Scientist: The target is a CYTH domain-containing protein from Chloroflexota: MMSDQEREVKFYIQDLEAMAERLQAGGADLVRQRTFELNLRFDTAFHELHKSGRLLRLRQDDCARVTFKGNAHVEGGVIARTELEFTVDDFAVARRLFEALGYQVVVSYEKYRRIYRLGDVEVVLDELPLGNYLEIEGPTNALIAGVALLLGLDWSRGITTNYLGLFEIARSKRGFTFNDLTFENFRGLTIQPEDMGVSPADE

The starting binder is a nanobody: QLQLVESGGGLVQAGGSLRLSCTASGSPLLMGWFRQGPGKEREFVASILWSTGSTYYVDSVKGRFTISRDNAKNTLYLQMNSLKSEDTAVYYCAATRSLSLFRWAHWGKGTRVTVSS

In silico complex, binder last:
């Protein structure tokens, strides 16, 4: 059994470049430059993964990655959950394997990601059609909170809902009908943080 | 290298107050308080960024505990008000000194707080 527990917090960010500058000034290492990600979320026809709080994702960024996440719980404003992640050589074959096993793509989503590391803590800067976000992932809540203080982030504005959850909140409020969270689908649309019930943490 | 010495623990009635102190031998980047109750794992309580004084608290102590520092005395404080029996624990002062090794690397020996009902 891998003892990997994902612990993270997400923040909506107004000025992502200012965050990048603060990370650099704080001595964070840029681990991965800004990279486009295509993400496919899988489930059964009966939505068995969603109903049980699990997820299965195939991601293409600098490589093809399979991710499984187990049930999440929130403690002190931080989401914690089991995560299993590995790379595969062939994105298309991996997709066909999941489809052969009875899974289907239920939604695709796109983003750009930069990855920084500060000791044992990972800080990512995400650009989505839903706005800009910063995630802090680390081994303990104490370290995650310490990085948030270093970056001047308002902890009370932390987000524990994943990006597809935020997408559904925005859909419910704005009434758009497309299924996929892609930059093309959002062309001509501007999503405000209020559309997802979130507030910028970098004020 | 960074030496941390806690003081101020003791026995107090529920609803009472105590102030813990932690003297540091050098300048930290981030300091915090942790506690370990009987039969429990050590848990984080509160932290403060030394340069700005910005603070963070876990939900169970928010509004009751106040973390602060005195730069001139190089001392961290934890003012604990409205104490409850579940606050009974050994309280540890901890520090992060370096951005390049960002972790809680420096620890005091702890000070015991007992809250009696």
């Amino acid at each position: 059994m891998m003892s990997d527990q994902e612990r993270e917090v997400k923040f909506y960010i107004q000025d992502l470049e200012a965050m990048a500058e603060r990370l650099q000034a704080g001595g964070a290492d840029l681990v991965r430059q800004r990279t486009f990600e295509l993400n496919l979320r899988f489930d059964t026809a009966f939505h068995e993964l969603h109903k049980s709080g699990r997820l299965l994702r195939l991601r293409q960024d600098d490589c093809a990655r399979v991710t499984f996440k187990g049930n999440a719980h929130v403690e002190g404003g931080v989401i914690a959950r089991t995560e299993l992640e590995f790379t595969v050589d062939d994105f298309a074959v991996a997709r066909r394997l999941f489809e052969a096993l009875g899974y289907q793509v239920v939604v695709s989503y796109e983003k750009y990601r930069r990855i920084y590391r500060l000791g044992d803590v990972e800080v990512v800067l995400d650009e989505l059609p839903l706005g800009n976000y910063l995630e802090i992932e680390g081994p303990t809540n104490a370290l995650i909170a310490g990085v948030a203080l270093l970056l001047g982030l308002d902890w009370s504005r932390g987000i524990t809902t994943n990006y597809l959850g935020l997408f559904e909140i925005a859909r419910s409020k704005r009434g758009f009908t497309f299924n996929d969270l892609t930059f093309e689908n959002f062309r001509g649309l501007t999503i405000q943080p209020e559309d997802m019930g979130v507030s910028p943490a970098d004020e | 290298q960074l030496q941390l010495v806690e003081s101020g623990g003791g026995l107090v009635q529920a609803g009472g107050s105590l102030r813990l102190s932690c003297t540091a031998s050098g300048s930290p980047l981030l300091m915090g308080w942790f506690r370990q109750g009987p039969g429990k794992e050590r848990e984080f309580v509160a932290s403060i960024l030394w340069s700005t004084g910005s603070t963070y608290y876990v939900d169970s102590v928010k509004g009751r505990f106040t973390i602060s520092r005195d730069n001139a005395k190089n001392t961290l404080y934890l003012q604990m008000n409205s104490l409850k029996s579940e606050d009974t624990a050994v309280y540890y002062c901890a520090a992060t000194r370096s951005l390049s090794l960002f972790r809680w690397a420096h620890w005091g020996k702890g000070t015991r707080v007992t809250v009696s009902s």

Where do they meet?

Colleague: Mainly along a nonpolar target helix bearing A142, L143, A145, G146, V147, L149 and L150. Around it lie the target's helical G26, strand residue L118 and loop residue W155. Numbering runs sequentially along each chain, without an antibody scheme. All structures and effects on binding here are computed estimates, with no experimental test behind them.

Scientist: The first trial combines L99V and F102Y in the binder's CDR3 loop. L99 rests on target G26 and L150, and F102 on L118, L143, G146 and V147. What happens?

Colleague: Predicted affinity decreases sharply, so the start remains the reference, our best design so far. The variant has no reliable placement. Valine may lack reach, or tyrosine may bury a hydroxyl among nonpolar groups, but the two effects can't be separated.

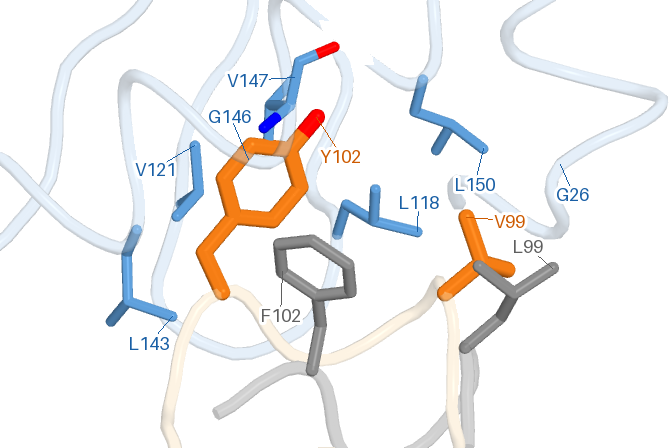
L99V and F102Y overlaid on the reference pose near target G26, L118, L143 and L150, with old side chains gray, new ones orange and target residues blue. Here and below, any dashes link polar atoms that lie close in one sampled model; the text counts only contacts that most of the models share.

Scientist: What about L99I alone, changing that same contact with target G26 and L150?

Colleague: The modelled interaction gets stronger, and this becomes the reference. I99 lies against target G26, G27 and L118. Isoleucine is the same size as leucine but branches nearer the backbone, which may fit this patch better.

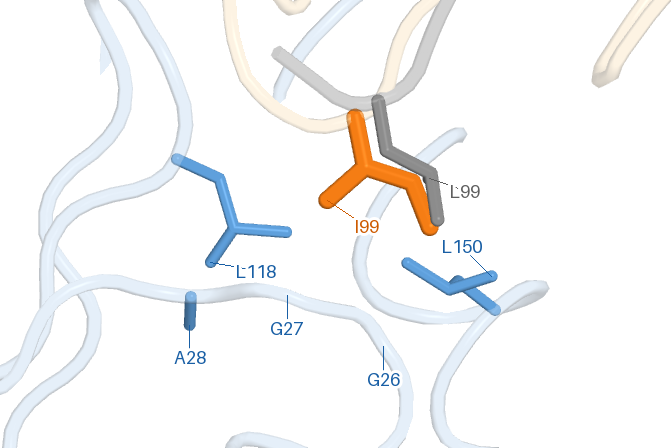
L99I beside target G26, G27, L118 and L150.

Scientist: And F102P, replacing the ring that meets target L118, L143, G146 and V147?

Colleague: It is predicted to diminish binding greatly and is dropped. No dependable pose emerges. Proline offers much less surface and constrains the backbone, so both packing and loop shape could suffer.

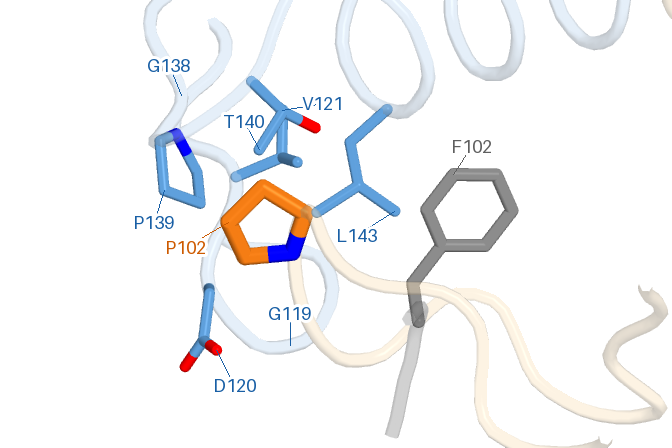
F102P superimposed on the reference pose, near target G119, V121 and L143.

Scientist: Next door, binder R103 only grazes target L143. How does R103N fare?

Colleague: It is far inferior by the score, so arginine stays. The variant's placement is uncertain, and such a faint original contact doesn't explain the loss.

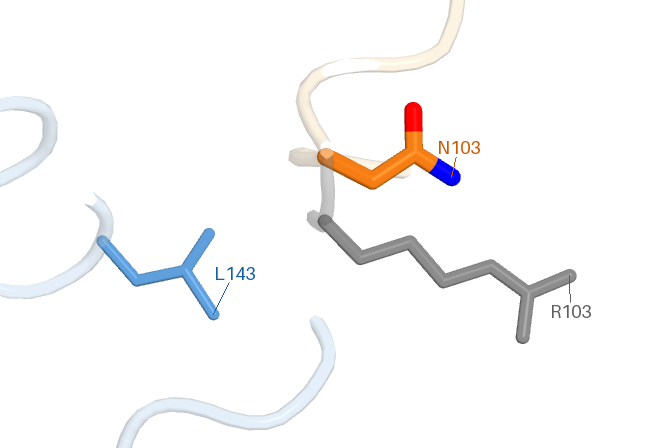
R103N with target L143.

Scientist: The next trial pairs W104F with A105G. Binder W104 sits on target A142 and L143, while A105 has no consistent contact.

Colleague: The modelled interface improves, and both mutations enter the reference. F104 meets the same two target residues, and G105 likewise has no lasting contact. A smaller ring may sit more easily on the helix, or glycine may let the loop adjust. Neither can take the credit alone.

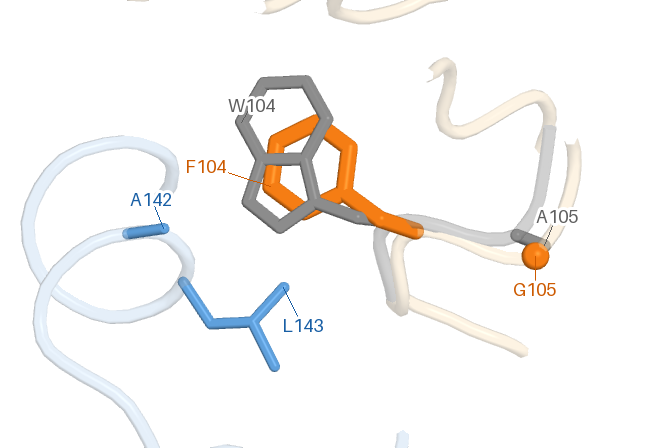
W104F and A105G alongside target A142 and L143.

Scientist: Binder F102 now touches target L150 as well as L118, L143, G146 and V147. What does F102I do?

Colleague: Predicted affinity decreases steeply, leaving the reference unchanged and no trustworthy new contacts. Hydrophobicity alone seems insufficient. Target G146 has no side chain, which may leave room for a flat ring to lie closer than isoleucine or proline can.

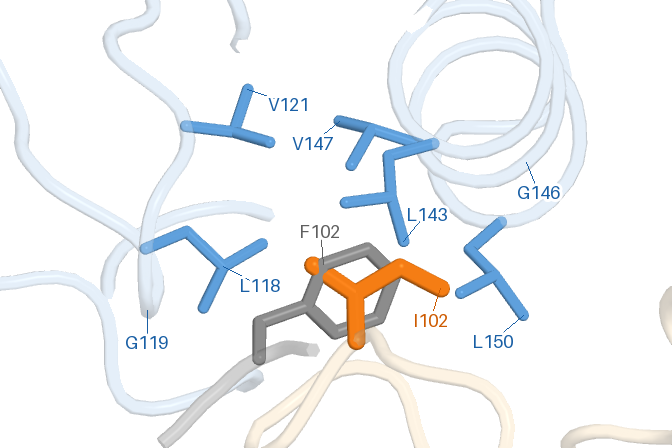
F102I among target L118, L143, G146, V147 and L150.

Scientist: Binder I99 currently leans on target G26 and L118. What follows from I99N?

Colleague: The modelled interaction gets much weaker, so I99 is kept. The binder can't be placed with confidence. Asparagine's amide would probably give up water here without finding good hydrogen-bond partners.

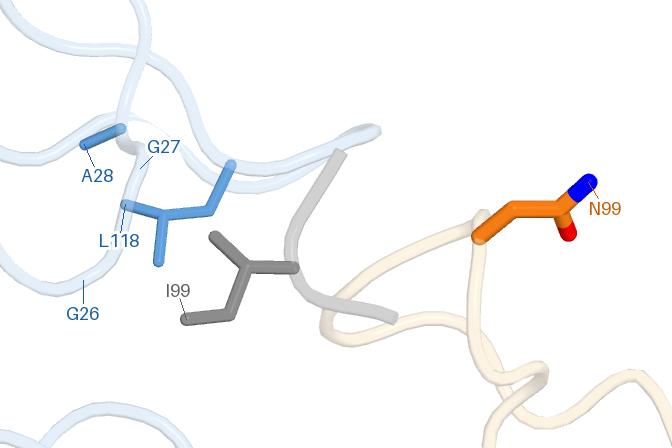
I99N laid over the reference pose, by target G26, G27, A28 and L118.

Scientist: Binder L49 nestles against target L149 and L150. How about L49E?

Colleague: The modelled interface deteriorates badly, and the mutation is discarded. There is no reliable pose to inspect, but burying a negative charge against two leucines is likely to be costly.

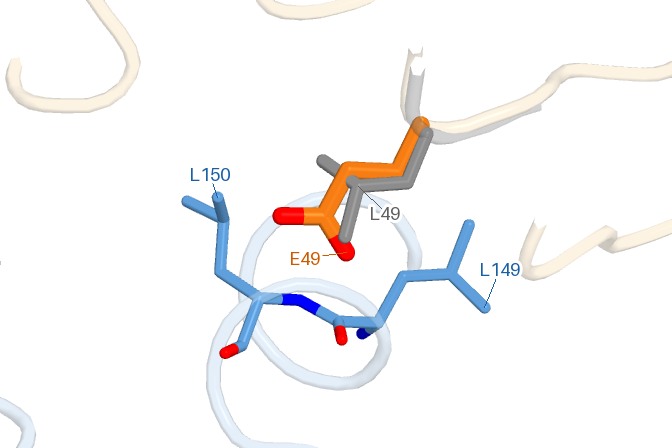
L49E on the reference pose, with target L149 and L150.

Scientist: Suppose L49F comes with Y56V. Binder L49 contacts those two leucines, and Y56 covers target A145, L149 and W155.

Colleague: The pair is far inferior by the score, and neither is retained. The bound arrangement is unclear. Phenylalanine might crowd the leucines while valine supplies less surface, though this trial can't apportion the loss.

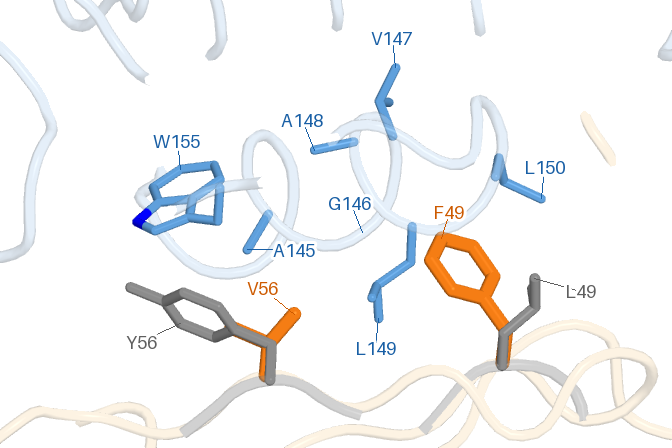
L49F and Y56V overlaid on the reference pose, near target A145, L149, L150 and W155.

Scientist: And Y56V by itself, at that contact with target A145, L149 and W155?

Colleague: Predicted affinity decreases, though less than for the pair, and Y56 stays. V56 still reaches all three residues. Elsewhere, binder F44 gains contact with target A145, while binder F102 loses target L118. The shorter side chain may shift how the binder sits. The comparison also suggests that L49F adds harm, at least alongside V56.

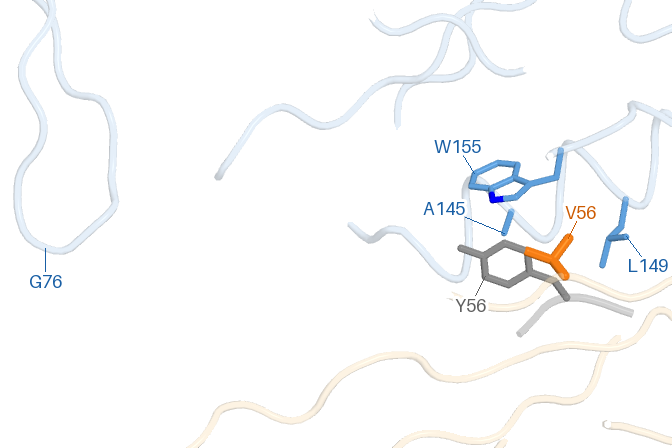
Y56V with target G76, A145, L149 and W155.

Scientist: Back at binder R103, which just brushes target L143, what does R103K give?

Colleague: Predicted affinity is essentially unchanged, and the reference keeps arginine. Lysine touches L143 just as lightly. Given the asparagine result, length or positive charge may matter, although the contacts don't show why.

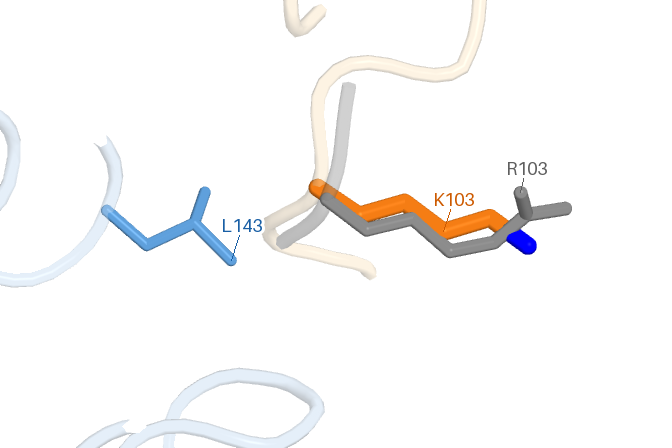
R103K next to target L143.

Scientist: Now take S47D with Y56N. Binder S47 skims target L149, and Y56 lies across A145, L149 and W155.

Colleague: Together they are predicted to diminish binding severely, so both are set aside. No convincing pose remains. A carboxylate and an amide probably suit this nonpolar patch poorly, but either or both could be responsible.

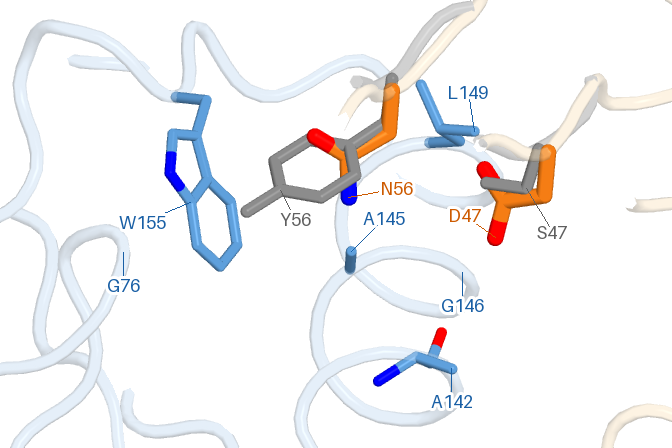
S47D and Y56N superimposed on the reference pose, around target A145, L149 and W155.

Scientist: Binder F104 presses on target A142 and L143. What is the effect of F104M?

Colleague: The modelled interaction gets far weaker, and F104 remains. Methionine's contacts can't be assigned reliably. It is nonpolar but flexible, and since tryptophan and phenylalanine both sit against these residues, a rigid aromatic face may be what counts.

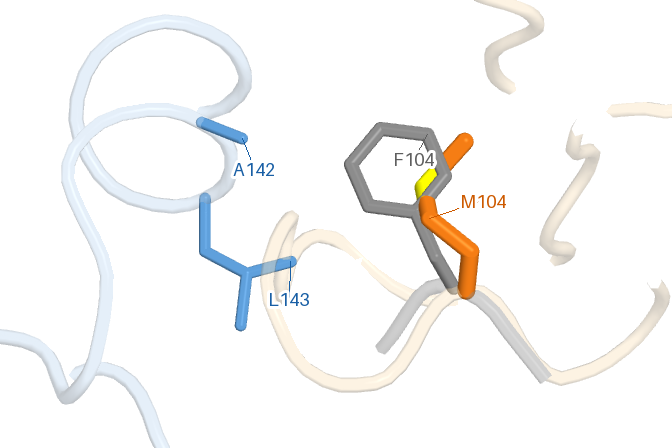
F104M placed on the reference pose, beside target A142 and L143.

Scientist: What about Y56N without the aspartate, again replacing the ring on target A145, L149 and W155?

Colleague: The modelled interface deteriorates greatly, so the reference stands. The pose is again uncertain. Y56N is enough for a large loss, which leaves the effect of S47D unknown. Valine's milder penalty suggests that nonpolar character matters here, with the broad ring adding more.

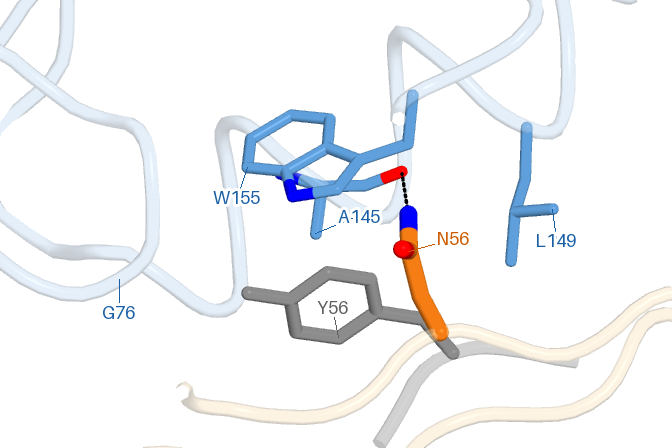
Y56N near target G76, A145, L149 and W155.

Scientist: Binder T96, at the base of CDR3, has no persistent contact with the target. How does T96I do?

Colleague: It is predicted to boost binding and joins the reference. I96 makes only glancing contact with target L143, too little to explain the gain. It might help support the loop's shape.

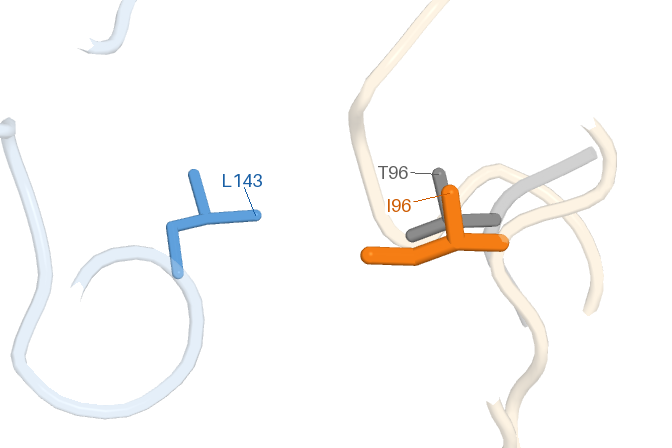
T96I with target L143.

Scientist: Which design comes out best overall?

Colleague: The one carrying T96I, L99I, W104F and A105G: QLQLVESGGGLVQAGGSLRLSCTASGSPLLMGWFRQGPGKEREFVASILWSTGSTYYVDSVKGRFTISRDNAKNTLYLQMNSLKSEDTAVYYCAAIRSISLFRFGHWGKGTRVTVSS

It is far superior to the start by the score, and its interface is predicted with confidence.

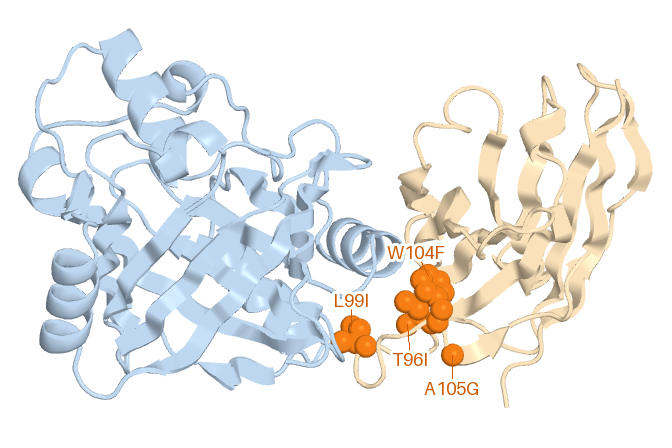
The whole final complex, with the target pale blue, the binder pale orange and side chains that differ from the start as orange spheres.

Scientist: So what does this target want from a binder?

Colleague: The predictions favor closely fitted nonpolar side chains around its helix. Three binder rings stand out: F102 over target L118, L143, G146 and V147; F104 on A142 and L143; and Y56 on A145, L149 and W155. Aliphatic side chains are favored beside them, with binder I99 against target G26, G27, L118 and L150, and binder L49 against L149 and L150. Binder L30 also meets target G146, and binder F34 and F44 meet A142, though no trial varies them.

At the binder's margins, the predictions favor isoleucine at 96 and arginine or lysine at 103. They argue against putting charges or amides on the nonpolar patches, and against swapping the three rings for nonaromatic side chains, even hydrophobic ones.